The target is an rRNA maturation factor from the Microgenomates group. Its binding site combines a loop near the N-terminus, the adjoining strand and helix, and a largely helical patch further along the chain.

Target sequence: MLKVLIKKQSNYPISNLKIRKTLEAFFEKHGMVSDSVVYVSIVGEKTMLELARKYLGEKNTLHNVLSFTEGETKGEFVYPNDKMLRLGEIILCYPKIFSEAKEEGVMIEKKALDLVEHAGLHLMGIHHE

Starting binder, an 85-residue miniprotein: MSEERFKKIVKIVLKAIKNDPVIAKHFKEYLKDINSEEGEGELSEEAKEAIYKILEKEGISKEEFELVVPEIQMKLNENGEFKDF

All structures and binding changes here were predicted by computation, not observed experimentally. Each mutant was made from the best binder so far, called the reference, and compared with it.

## Mutant 1: E3N, S36G

Binder Glu3, in helix 1, formed a salt bridge with target Lys102, while loop residue Ser36 grazed target Asn16 and Leu17. The mutant underperformed in silico. It could not be placed reliably, so the lost charge and a looser loop were only possible causes.

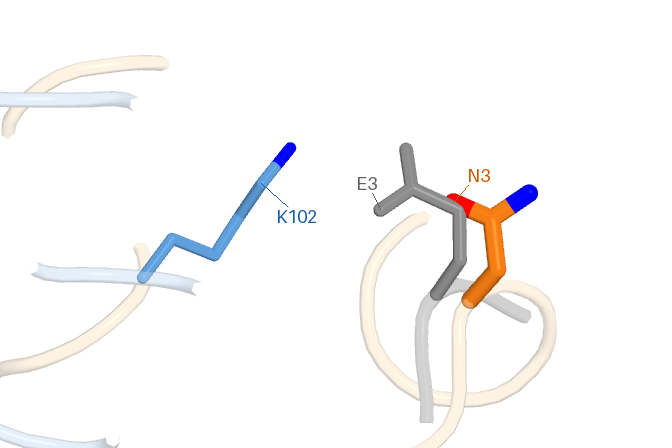
E3N near target Lys102, overlaid on the reference pose, with the old side chain gray, the new one orange and target residues blue. Each close-up shows one of several predicted models, with close polar atoms joined by dashes; the text goes by what most predictions agree on, which may be fewer bonds.

## Mutant 2: I34S, S36V

Binder Ile34, in helix 2, lay against target Pro13, Ile14 and Ser15 and shared a backbone hydrogen bond with Asn16; Ser36 was peripheral. Predicted affinity fell. The binding geometry was uncertain, though serine may have been too small and polar to cover the proline.

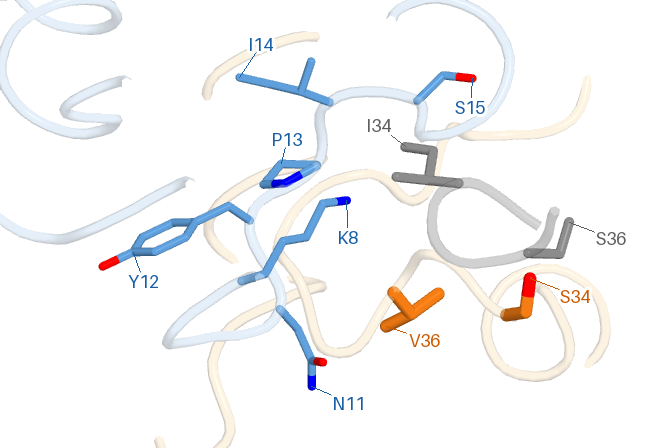
I34S and S36V overlaid on the reference pose, near target Pro13, Ile14 and Ser15.

## Mutant 3: I34V, E71R

This pair shortened Ile34 at the target's Pro13 loop and reversed the charge of Glu71, which met target Phe98 from helix 4. It was predicted to destabilize the complex. No dependable structure emerged to explain why.

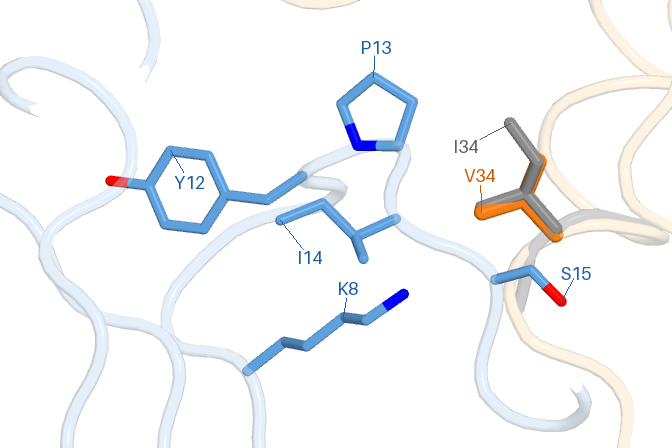
I34V beside target Pro13, Ile14 and Ser15.

## Mutant 4: I34M, E40K

Ile34 became a flexible methionine, and binder loop residue Glu40, which rested against target Leu17, became lysine. Predicted affinity dropped, and the new contacts were unresolved. A positive charge may have been unwelcome near target Lys18 and Arg20.

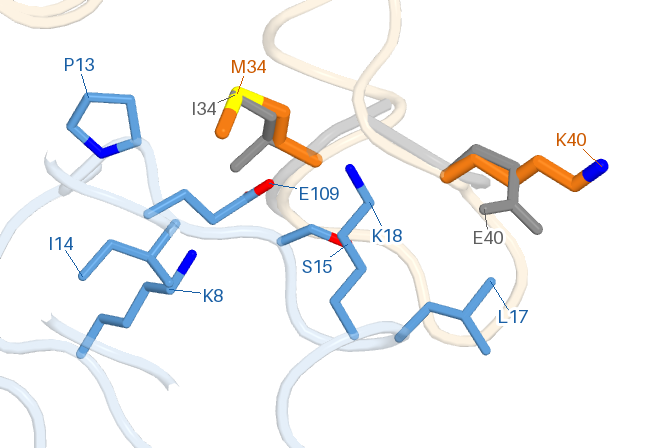
I34M and E40K with target Pro13, Leu17 and Lys18.

## Mutant 5: E66Y

Glu66, in binder helix 4, contacted target Met107. Tyrosine there underperformed in silico, with no trustworthy pose to suggest a reason.

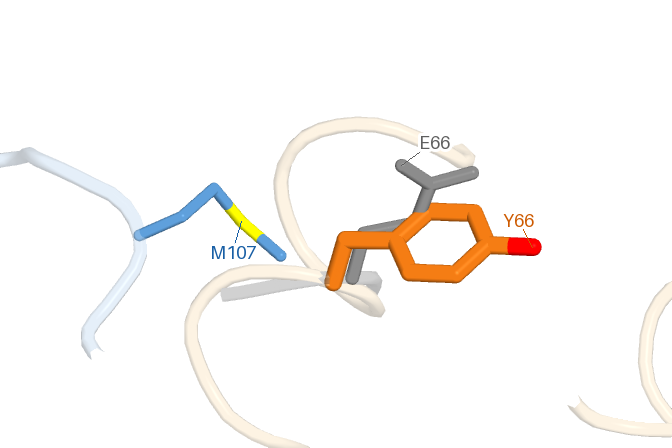
E66Y beside target Met107.

## Mutant 6: E71H, F82Q

Binder Glu71 touched target Phe98, whereas Phe82, in the binder's tail, made no consistent target contact. Replacing both lowered predicted affinity. The placement was too uncertain to implicate either.

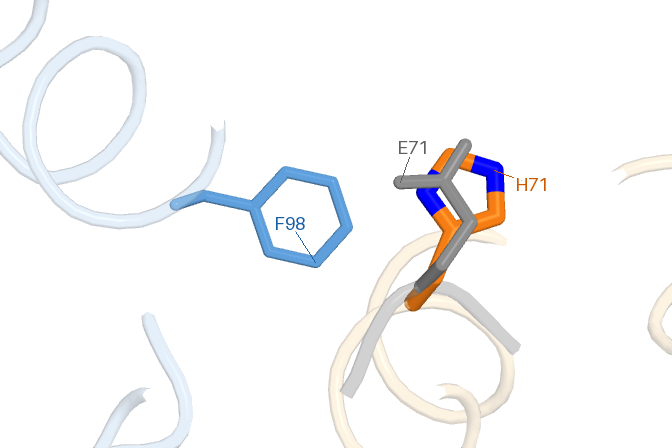
E71H beside target Phe98.

## Mutant 7: E66M, L67G

Both helix 4 residues contacted target Met107, and Leu67 also reached Val106. The mutations were predicted to destabilize the complex, so the starting design remained the reference. No clear binding mode emerged, but glycine plausibly removed packing and weakened the helix.

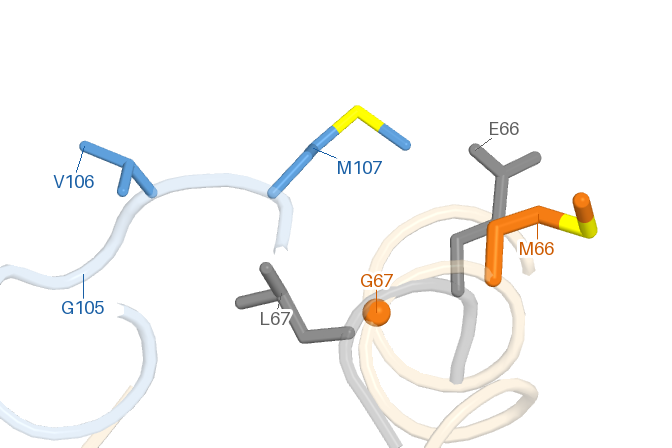
E66M and L67G with target Gly105, Val106 and Met107.

## Mutant 8: I34L, L67F

Binder Ile34 covered target Pro13 through Ser15, and Leu67 lay against target Val106 and Met107. Predicted affinity rose sharply, and this became the reference.

Leu34 kept the same contacts, while Phe67 additionally reached target Lys102 and Gly105. Binder Glu66 lost its packing with Met107, and binder Asn77 shifted its hydrogen bond to the backbone of target Asn11. The broader ring may have covered its patch better, but neither mutation was tested alone.

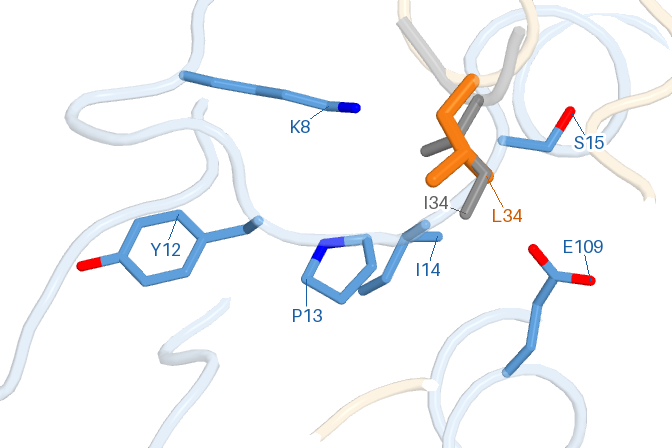
I34L with target Pro13, Ile14 and Ser15.

## Mutant 9: Q73L

Gln73, in helix 4, sat against target Pro13. Leucine was predicted to stabilize the complex and was carried forward.

It kept that contact, and a nonpolar side chain probably suited the proline ring better. Binder Leu31 also gained contact with Pro13, Asn35 with target Asn11, and Glu38 formed a salt bridge with target Arg20. Binder Glu42 lost its bridge to target Lys18, and Asn77 its bond to the Asn11 backbone.

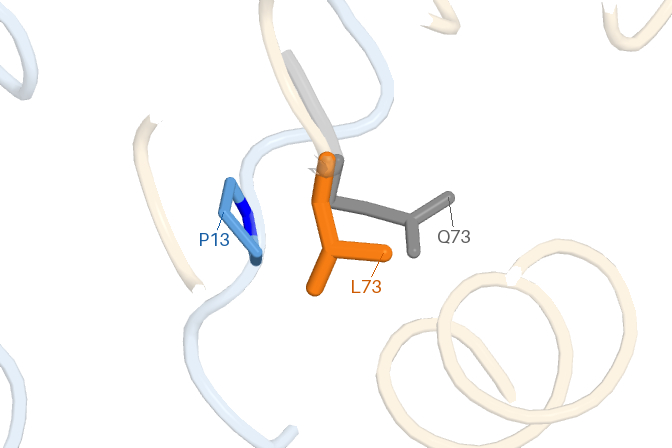
Q73L beside target Pro13.

## Mutant 10: E71M

Binder Glu71, next to target Phe98, became methionine. The mutant underperformed in silico. Met71 still touched Phe98, now joined by binder Pro70 and Met74, but Met74 left target Tyr12 and Asn77 lost a hydrogen bond to target Asn11. Extra packing on one side may have come at the loop's expense.

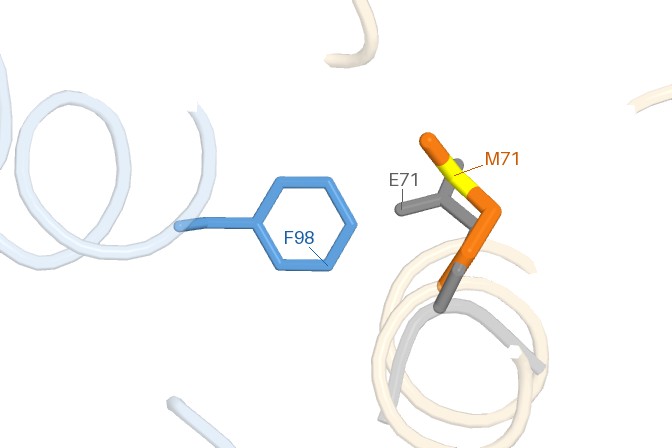
E71M beside target Phe98.

## Mutant 11: N35V

Asn35, in helix 2, hydrogen-bonded to target Lys8, touched Asn11 and made a backbone hydrogen bond with Asn16. With valine, predicted affinity fell. The neighbors stayed the same, but the Lys8 bond became simple packing, suggesting that the polar amide mattered.

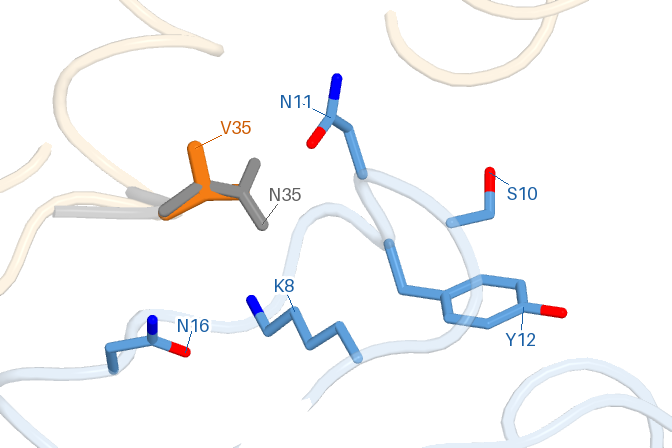
N35V with target Lys8, Asn11 and Asn16.

## Mutant 12: E3D, E38D

Binder Glu3 and loop residue Glu38 formed salt bridges with target Lys102 and Arg20, respectively. The shorter acids outperformed them in silico, and both entered the reference.

The bridges persisted, and binder Asn77 gained packing against target Asn11. Aspartate may sacrifice less flexibility when it pairs, though the contacts did not clearly explain the gain.

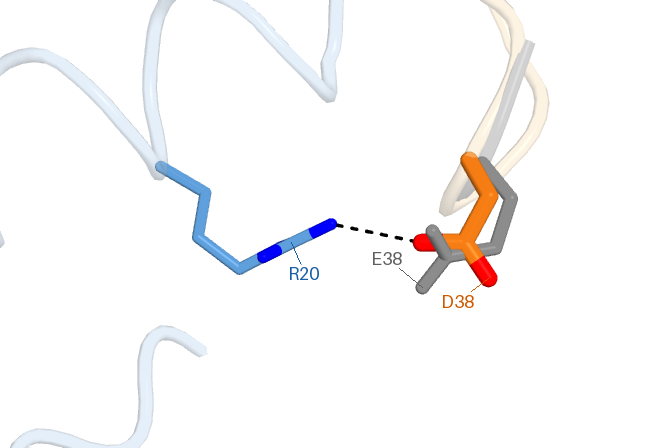
E38D beside target Arg20.

## Mutant 13: F67L, E71L

Binder Phe67 spanned target Lys102, Gly105 and Val106, with Glu71 against target Phe98. Two leucines were predicted to destabilize the complex greatly.

Leu67 touched only Val106 and Met107, while Leu71 stayed on Phe98. Among other shifts, binder Met74 left target Tyr12 and Glu40 left target Leu17. Both losing the ring and making position 71 nonpolar could have contributed.

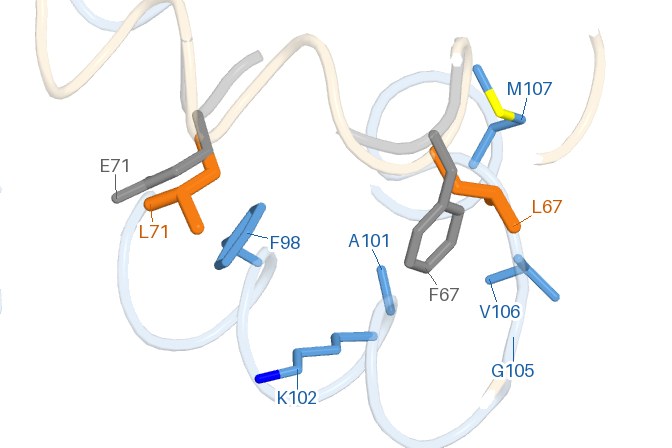
F67L and E71L with target Phe98, Lys102, Val106 and Met107.

## Mutant 14: N35L, F67Y

This removed the binder amide bonded to target Lys8 and added a hydroxyl to the ring against target Lys102. Predicted affinity declined. Leu35 touched Lys8 without a hydrogen bond, and Tyr67 traded Lys102 for Met107; either might explain the decline. Binder Leu31 and Glu40 also lost contact with target Asn11 and Leu17, respectively.

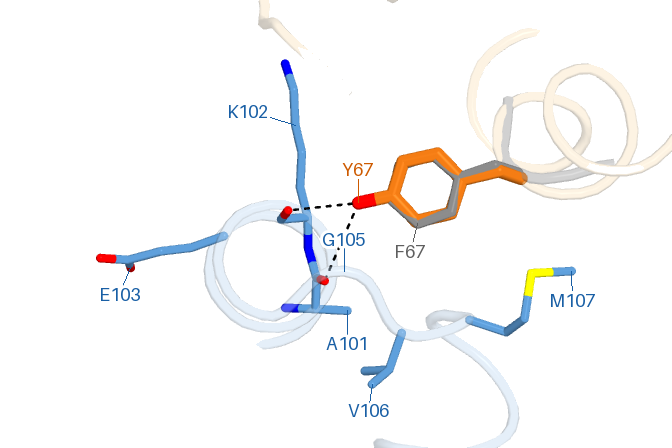
F67Y with target Lys102, Gly105, Val106 and Met107.

## Mutant 15: E66Y

By now binder Glu66 only brushed target Met107. Tyrosine left predicted affinity essentially unchanged and was not kept. It was equally marginal to the interface, and binder Glu40 lost contact with target Leu17. The contrast with mutant 5 suggested that the effect depended on the surrounding sequence.

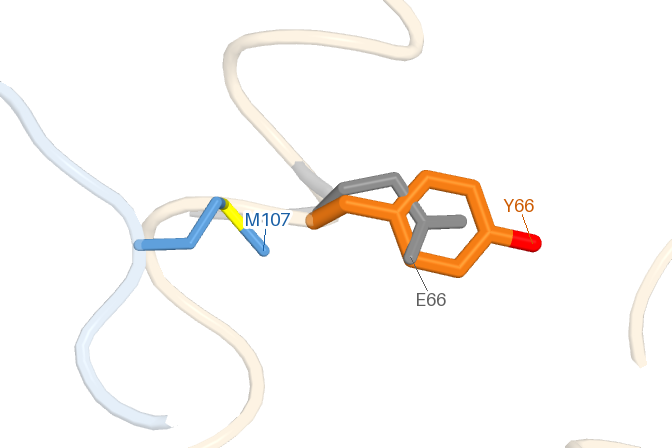
E66Y near target Met107.

## Mutant 16: D3N, L34A

Binder Asp3 paired with target Lys102, and Leu34 covered target Pro13 and Ser15. The double mutant underperformed badly in silico.

Asn3 made a hydrogen bond in place of the salt bridge. Ala34 kept Pro13 and the backbone bond to target Asn16 but lost Ser15, which gained a backbone hydrogen bond with binder Gly39. Binder Glu40 again left Leu17. Weaker charge pairing and reduced packing were both plausible causes.

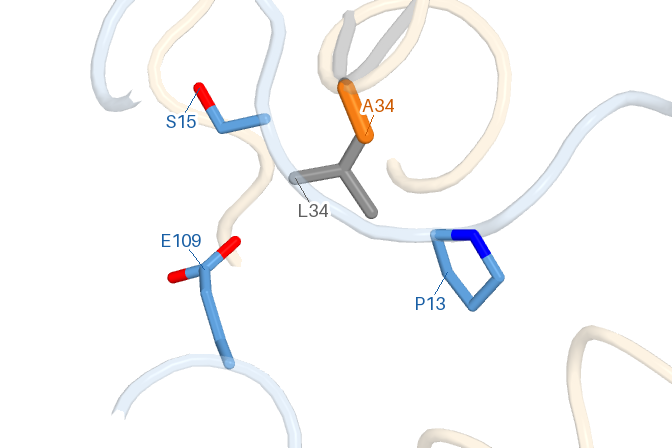
L34A with target Pro13, Ser15 and Glu109.

## What the predictions favor

The best design was mutant 12, carrying E3D, I34L, E38D, L67F and Q73L. It far outperformed the start in silico, with a confidently modeled interface.

Final sequence: MSDERFKKIVKIVLKAIKNDPVIAKHFKEYLKDLNSEDGEGELSEEAKEAIYKILEKEGISKEEFEFVVPEILMKLNENGEFKDF

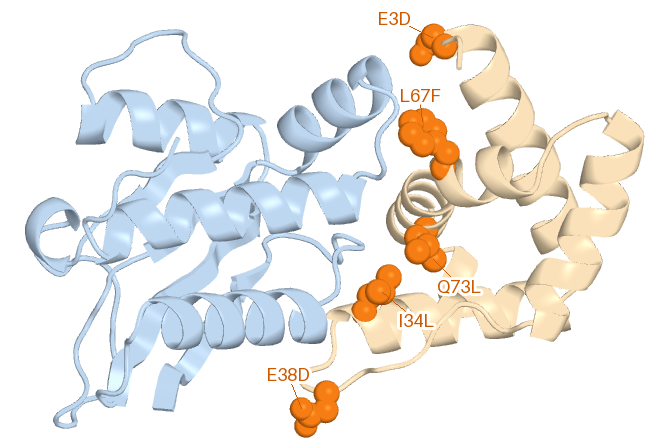
The final complex, with the target pale blue, the binder pale orange and side chains changed from the start as orange spheres.

Around target Pro13, the predictions favor substantial nonpolar side chains: binder Leu34 and Leu73, alongside the untested Leu31 and Met74. At target Lys102, Gly105 and Val106, they favor phenylalanine at binder position 67. The preferred polar contacts are binder Asn35 with target Lys8, and aspartates at 3 and 38 with target Lys102 and Arg20. Positions 3, 34, 38 and 67 changed only in double mutants, so their individual roles remain inferences.

The predictions argue against shrinking binder residues 34 or 67, neutralizing position 3, or making position 35 hydrophobic. They also favor keeping Glu71: although it faces target Phe98, every mutant that replaced it underperformed in silico, even with a nonpolar side chain.